# Redesigning a nanobody against acyl carrier protein

Target, acyl carrier protein from Pseudomonadota: MSTKLESEVISVVESALELKPGQLGAESKAEEIEKWDSLGQLSILVALDKLFDGKIATITDMAEADSMPRILAILRQHALI

Starting nanobody, numbered sequentially rather than by an antibody scheme: QVQLQESGGGLVQAGGSLRLSCAASGNISSFINMGWYRQAPGKERELVASILIVGFTYYADSVKGRFTISRDNAKNTVYLQMNSLKPEDTAVYYCAAALKPGRSILRLREEDVDYWGQGTQVTVSS

The predicted pose of the binder on its target:
Amino acid sequence: MSTKLESEVISVVESALELKPGQLGAESKAEEIEKWDSLGQLSILVALDKLFDGKIATITDMAEADSMPRILAILRQHALI
Amino acid sequence: QVQLQESGGGLVQAGGSLRLSCAASGNISSFINMGWYRQAPGKERELVASILIVGFTYYADSVKGRFTISRDNAKNTVYLQMNSLKPEDTAVYYCAAALKPGRSILRLREEDVDYWGQGTQVTVSS
């Protein structure tokens, strides 16, 4: 069982939102990012679930997580990072 | 075009179980969100449960722990396992599906539903 790095999570979310490298950081919020709309949120959930081998779908709070700090906090709560 | 067909309703004694199914027919794509609404006589229609294509679920407080929603994406089918049924669960149950995410990602809001089933009666006798 290996954990993932925070930087890997940021990269995965960035890619799911179709952002250029470096455009997403650990403090980014959906309200600041036009591409982080409802479809973007779904894309993030799909990408994170794939990264964590299907474990994200069991974490209901993640579905409404609209910022990187919240996503990272939830992942830490579940010992995934 | 796309039609939702419910099955599995009926009459059951309190404490019993029923399993509802809703199959989509027609020619397209997986729904982003699928779920079940219910409407008892004289009451407003309410969301019972919904499930995203990636497996996240929502349940109304009144059914948590008793009902389980699941889906088979390959068959475009959603299921509702209803256990420990109460007379208060008596209603017409409607399958609902959405092609796109709404303002609430998790909850399948009525205004975001693209397709409705015709309804199936569930009657729970005491």
């Amino acid at each position: 069982m290996s954990t993932k790095l925070e930087s890997e999570v940021i990269s995965v979310v960035e890619s799911a939102l179709e952002l250029k490298p470096g455009q997403l950081g650990a403090e980014s919020k959906a309200e600041e990012i036009e591409k982080w709309d409802s479809l973007g949120q779904l894309s993030i959930l799909v990408a994170l679930d794939k990264l964590f081998d299907g474990k994200i779908a069991t974490i209901t709070d993640m579905a409404e997580a609209d910022s990187m700090p919240r996503i990272l906090a939830i992942l830490r709560q579940h010992a995934l990072i | 075009q796309v039609q939702l067909q419910e099955s599995g309703g009926g009459l059951v004694q309190a404490g019993g179980s029923l399993r509802l199914s809703c199959a989509a027919s027609g020619n397209i794509s997986s729904f982003i969100n699928m779920g079940w609404y219910r409407q008892a006589p004289g009451k407003e229609r309410e969301l019972v449960a919904s499930i995203l294509i990636v497996g996240f679920t929502y349940y109304a407080d009144s059914v948590k722990g008793r009902f389980t929603i699941s889906r088979d994406n390959a068959k475009n089918t959603v299921y509702l396992q209803m256990n420990s049924l109460k007379p208060e669960d008596t209603a017409v149950y409607y399958c609902a599906a959405a092609l796109k995410p709404g303002r609430s990602i998790l909850r399948l809001r009525e205004e975001d539903v693209d397709y409705w089933g015709q309804g199936t009666q569930v009657t729970v006798s005491s």

All structures and outcomes here came from a structure prediction model, and none was tested experimentally.

Round 1. Carrying F56M/R103G/I105L/R109E, the binder was predicted to bind far better than the starting sequence. In CDR2, Met56 kept the phenylalanine's contacts with target Leu45, Ala57, Thr60 and Ala63, but gave up target Ile56, Ile59 and Met62. In CDR3, Leu105 kept target Gln41 and traded Ser38 for Leu42 and Leu45, nonpolar partners that suit a leucine. Binder position 103 still only grazed Ser38, and 109 had no steady contact. No single swap could be credited, and all four were carried forward as the parent sequence.

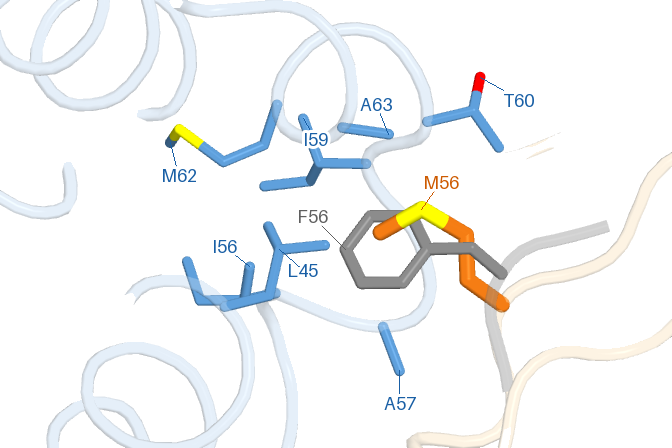
F56M beside target Leu45, Ala57, Thr60 and Ala63, with the old side chain gray, the new one orange and target residues blue. These views use one predicted model apiece and draw its polar contacts as dashes; some don't hold up in repeat predictions, and the text doesn't count them.

Round 2. For the V54M variant, predicted affinity rose relative to the parent sequence. Val54, in CDR2, had rested against target Asp49, while methionine also reached Leu45, Val46 and Ala57. Its longer, flexible side chain probably buried nonpolar surface that valine could not cover. The swap was kept.

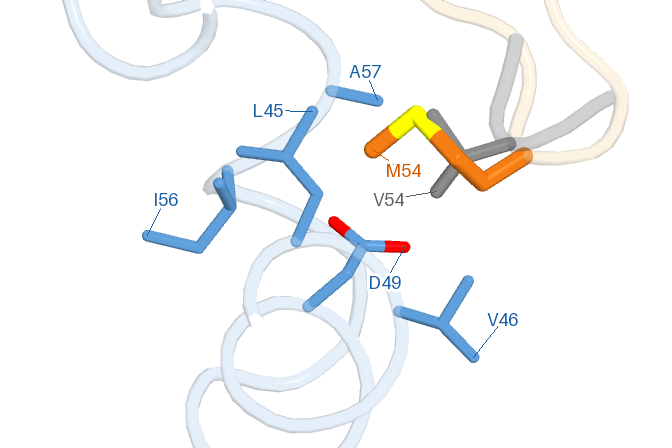
V54M among target Leu45, Val46, Asp49 and Ala57.

Round 3. K100R appeared inconsequential for predicted binding. Neither lysine nor arginine at this CDR3 position touched the target steadily, and the positive charge was conserved. The parent sequence stayed as it was.

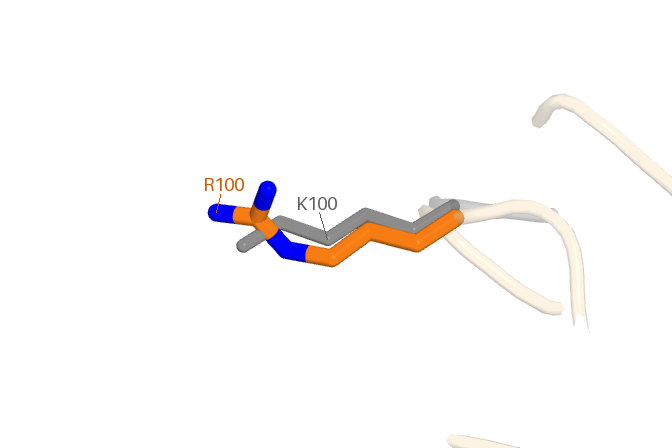
K100R, with no target residue near enough to draw.

Round 4. By the model's reckoning, M54H/M56W/G102N/L105Y was a far weaker binder than the parent sequence, and it was dropped. The model could not place it reliably, so its contacts were unknown. Binder Met54, Met56 and Leu105 had all met target Leu45, and replacing them with rigid rings may have crowded that patch.

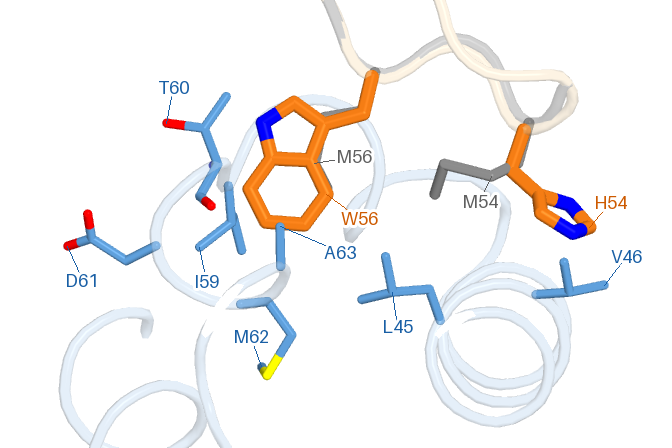
M56W and M54H laid onto the parent's pose, near target Leu45, Val46, Thr60 and Ala63.

Round 5. The L52G/P101I/L105I change seemed to hurt predicted binding badly, gave no dependable pose and was discarded. In the parent sequence, CDR2's Leu52 had brushed target Leu45, and CDR3's Pro101 had lain against Ser38 and Leu39. Removing a side chain and a proline could have loosened both loops, but the swaps' effects could not be separated.

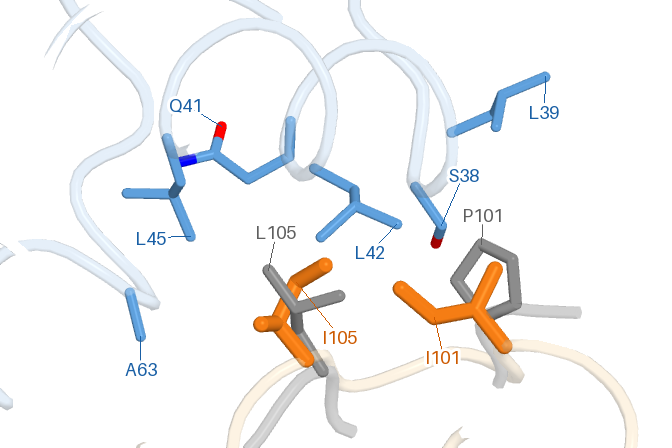
L105I and P101I near target Ser38, Leu39, Gln41 and Leu42.

Round 6. Carrying G55M/G102L/L105D, the binder was expected to bind far worse than the parent sequence, which was retained. No trustworthy complex emerged. Binder Gly55 and Gly102 had sat at the edges of target Ala57 and Ser38, respectively, perhaps with little room for side chains. Asp105 also put a charge where leucine had met target Leu42 and Leu45.

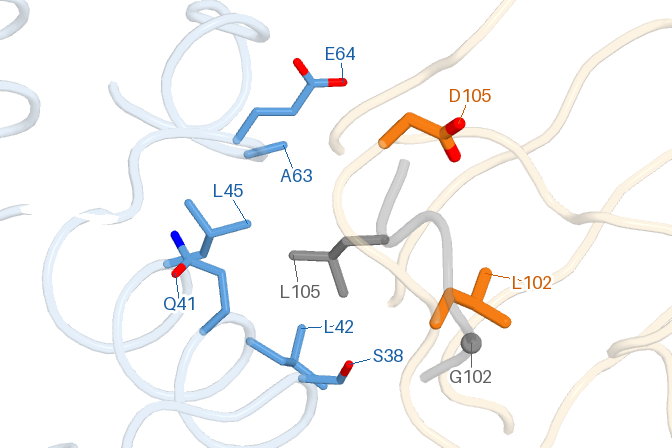
L105D and G102L laid onto the parent's pose, near target Ser38, Gln41, Leu42 and Leu45.

Round 7. For the M56F/Y58D/L105I variant, computed affinity fell far below that of the parent sequence. Phe56 kept methionine's partners and added target Ala63, while binder position 58 made no steady contact either way. Ile105 met target Ser38 and Gln41 but left Leu42 and Leu45. Binder Met54 gained Leu42 and lost Asp49 and Ala57, suggesting that CDR2 had shifted. These swaps were not kept.

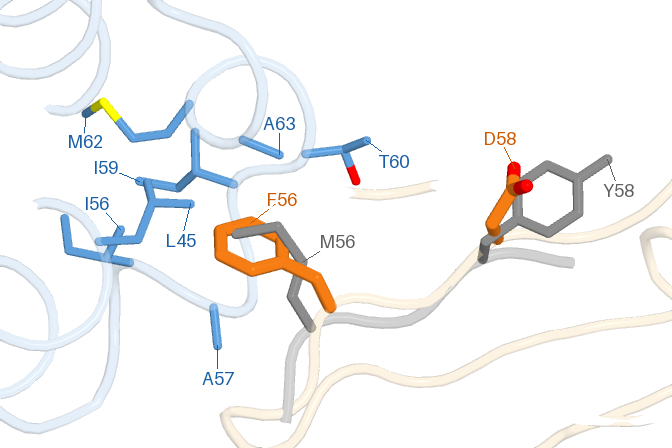
M56F and Y58D, with target Leu45, Ile56, Ala57, Thr60 and Ala63.

Round 8. M56F alone appeared highly detrimental to predicted binding and was rejected. The ring exchanged target Thr60 for Met62 and Ala63, while binder Met54 lost Ala57 and binder Leu105 lost Leu45. A rigid ring probably disturbed neighbours that flexible methionine could accommodate. This suggested that F56M had contributed in round 1, and that its reversal could have accounted for round 7.

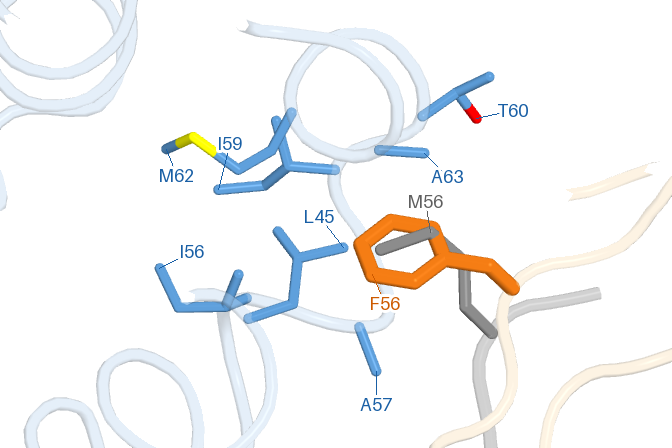
M56F beside target Leu45, Ile56, Ala57, Met62 and Ala63.

Round 9. By the model's reckoning, M54V/M56I/G102L/L105Y was a much weaker binder than the parent sequence. It had no reliable pose and was set aside. Shorter, branched residues replaced the methionines that had covered target Leu45 and Ala57, while CDR3 gained bulk near Ser38 and Leu42. Either change in shape could have spoiled the fit.

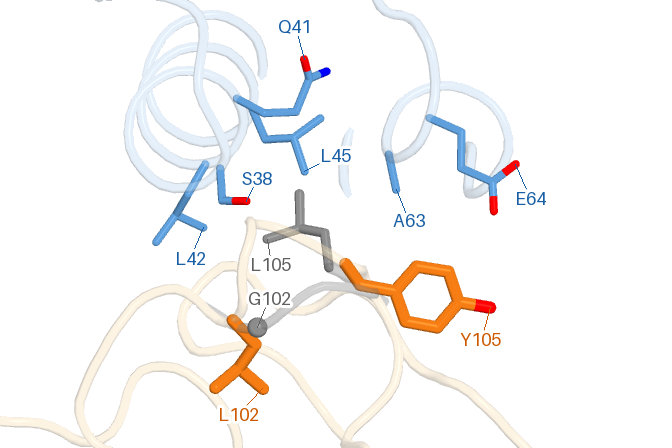
L105Y and G102L laid onto the parent's pose, near target Ser38, Gln41, Leu42 and Leu45.

Round 10. The L105E change seemed to hurt modelled binding severely, leaving the pose uncertain, and it was dropped. Leucine had nestled against target Gln41, Leu42 and Leu45. Burying a carboxylate there would mean stripping away its water without supplying a countercharge, a likely reason for the loss.

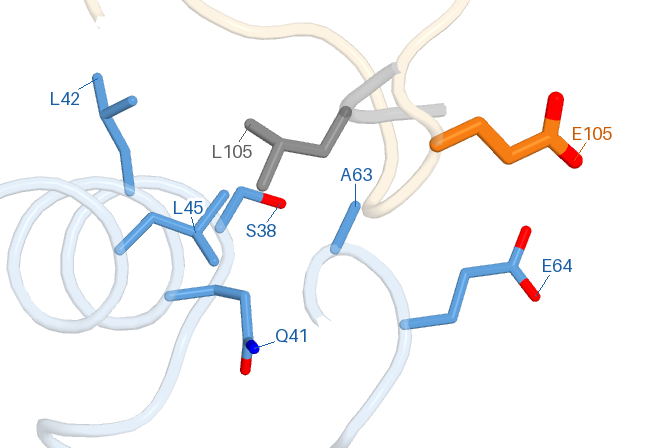
L105E laid onto the parent's pose, facing target Gln41, Leu42 and Leu45.

Round 11. Carrying I32P/N33S/K100R, the binder was predicted to bind better than the parent sequence, and all three swaps were adopted. In CDR1, Pro32 only skimmed target Leu42, which isoleucine had pressed against, and position 33 still lacked a steady contact. Arg100 grazed target Leu39. The gains lay mostly elsewhere: binder Leu52 met Leu42, Met54 reached target Ile56, and the Pro101 backbone hydrogen-bonded to Ser38. Since K100R alone had been neutral, the CDR1 swaps may have helped the other loops settle, though neither was tested separately.

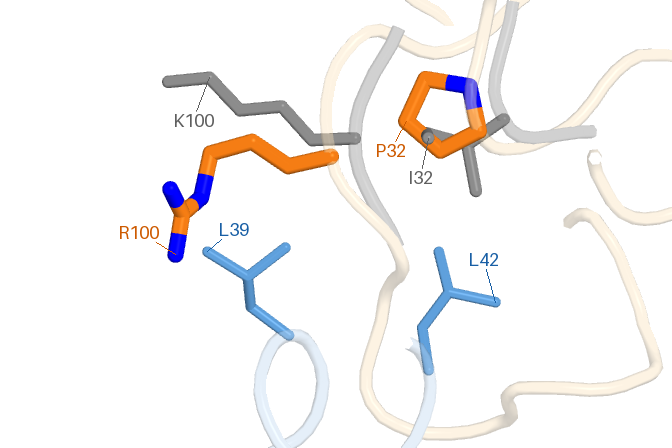
I32P and K100R near target Leu39 and Leu42.

Round 12. For the P32V/I53K/R100K/G102K variant, predicted affinity dropped steeply, so the parent sequence stood. Val32 and Lys100 met target Leu39, Lys100 formed a salt bridge with Asp37, and binder Ser104 hydrogen-bonded to Glu64. Lys53 took isoleucine's place against target Leu42, and Lys102 found no steady partner. Meanwhile, binder Leu52 lost Leu42, Met54 traded target Ile56 for Leu42, and Met56 lost Leu45. The new polar contacts apparently could not make up for the disturbed nonpolar packing.

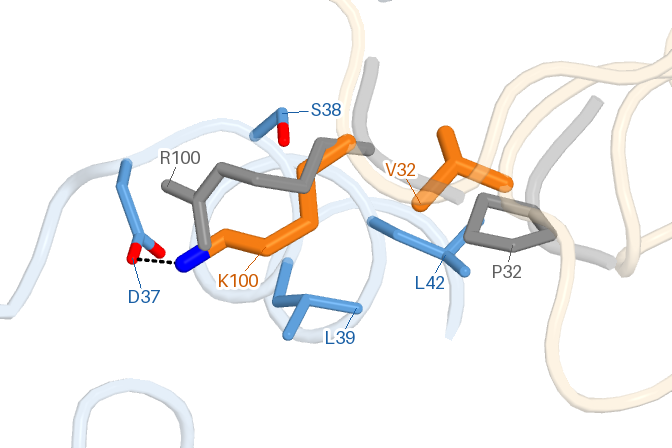
R100K and P32V near target Asp37, Leu39 and Leu42, with the old binder laid onto the new pose.

Round 13. M56W appeared very detrimental to computed binding, yielded no credible pose and was discarded. Methionine had fitted among target Leu45, Ile56, Ala57 and Thr60. Like phenylalanine, tryptophan was probably too broad and rigid for that space.

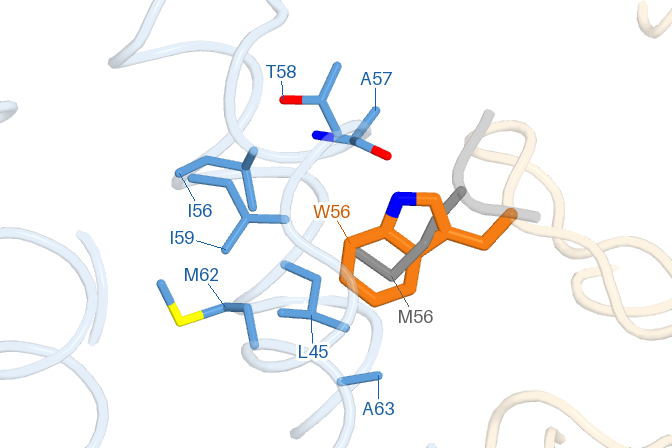
M56W near target Leu45, Ile56, Ala57 and Ala63.

Round 14. By the model's reckoning, L52F was a far weaker binder than the parent sequence, and it was not kept. Binder Leu52 had leaned on target Leu42. The variant could not be placed with confidence, so crowding by the larger ring was only a plausible explanation.

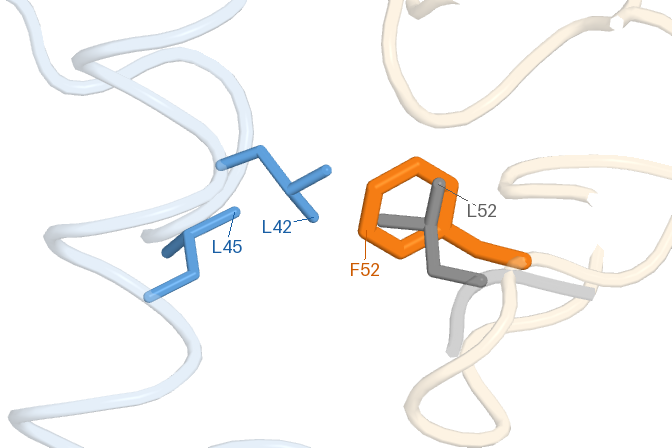
L52F beside target Leu42 and Leu45.

Round 15. The L105Q change seemed to hurt predicted binding and was rejected. Glutamine kept target Gln41 and Ala63 and made hydrogen bonds to the Ser38 backbone and, through its own backbone, to Glu64. However, it left Leu42 and Leu45, and binder Met56 also lost Leu45. The penalty was milder than glutamate's, consistent with a neutral amide being easier to bury than a charge.

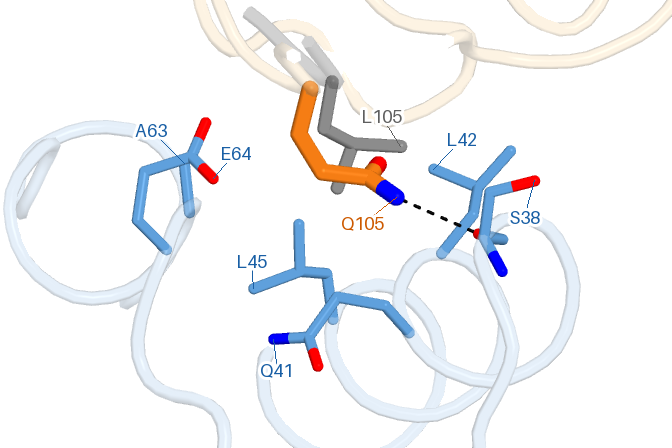
L105Q among target Ser38, Gln41, Ala63 and Glu64.

Round 16. Carrying M54V/M56F/L105I, the binder was expected to bind far worse than the parent sequence, and these reversions were dropped. Val54 fell short of target Ile56 and Ala57, Phe56 added Ala63, and Ile105 retreated to Ser38 and Gln41. Binder Leu52 also lost target Leu42. The outcome agreed with rounds 2 and 8, which had favored each methionine individually.

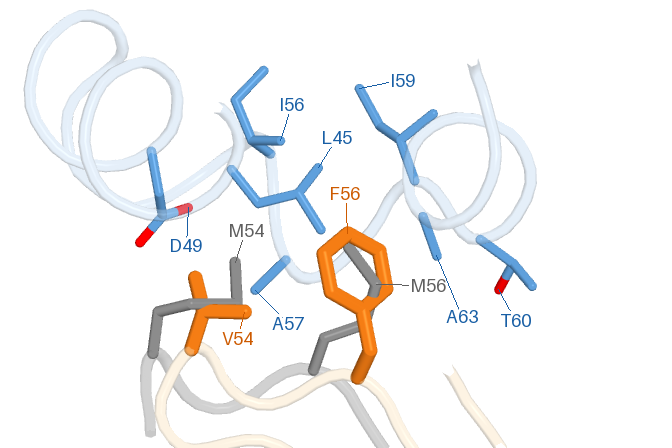
M56F and M54V near target Leu45, Asp49, Ile56 and Ala57.

Round 17. For the P101I variant, modelled affinity fell sharply and no convincing pose was found, so proline stayed. It had lain against target Ser38, Leu39 and Leu42, with its backbone hydrogen-bonded to Ser38. Isoleucine is also nonpolar, so the loss probably reflected proline's compact shape or its restraint on the loop. This swap alone might have explained round 5.

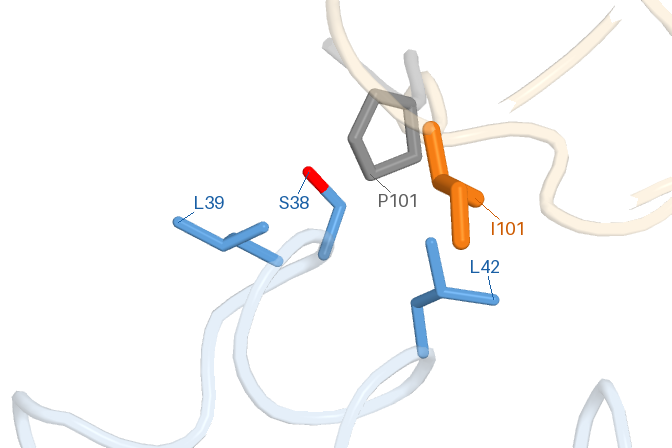
P101I laid onto the parent's pose, near target Ser38, Leu39 and Leu42.

Round 18. L105I appeared inconsequential for predicted binding, and the parent sequence was retained. Isoleucine kept target Gln41 and gained Ser38 but gave up Leu42, Leu45 and Ala63, while binder Met56 lost Leu45 and Arg100 settled against Leu39. The contacts did not explain why those losses cost so little. Aliphatic character at 105 may have mattered more than any particular partner.

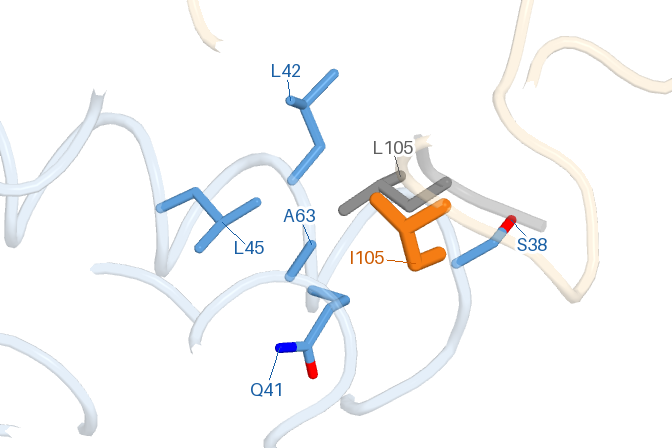
L105I among target Ser38, Gln41, Leu42 and Leu45.

The best design overall came from round 11 and carried I32P/N33S/V54M/F56M/K100R/R103G/I105L/R109E. It had a confidently modelled interface and was predicted to bind far better than the start.

Final sequence: QVQLQESGGGLVQAGGSLRLSCAASGNISSFPSMGWYRQAPGKERELVASILIMGMTYYADSVKGRFTISRDNAKNTVYLQMNSLKPEDTAVYYCAAALRPGGSLLRLEEEDVDYWGQGTQVTVSS

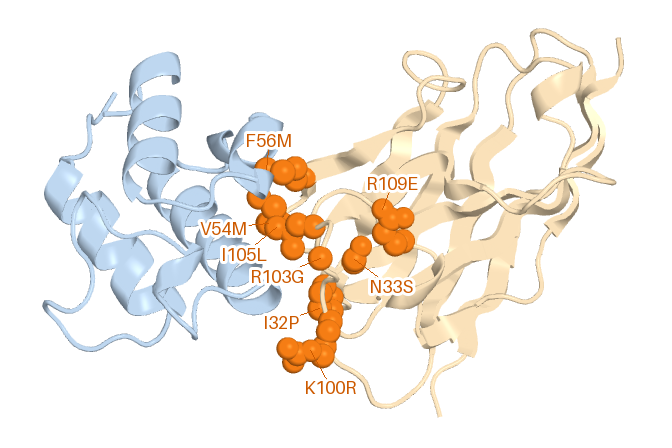
The final complex, with the target pale blue, the binder pale orange and side chains that differ from the start as orange spheres.

The predictions favored a binder that covered the target's largely nonpolar helical surface around Leu42 and Leu45 with aliphatic side chains. In CDR2, that meant long, flexible methionines at 54 and 56, both reaching target Leu45, Ile56 and Ala57, with Leu52 and Ile53 against Leu42. In CDR3, it meant proline at 101 against target Ser38 and Leu39, and leucine or isoleucine at 105 beside Gln41. Binder Leu106 met target Thr60 and Ala63 but was never varied.

The predictions disfavored aromatic rings at binder positions 52 and 56, shortening 54 to valine, replacing Pro101 with isoleucine, and polar or acidic side chains at 105. Larger residues at Gly102 appeared only in losing combinations, so the case for glycine there was less certain. Where new hydrogen bonds or a salt bridge came at the expense of nonpolar packing, the predictions favored keeping the packing.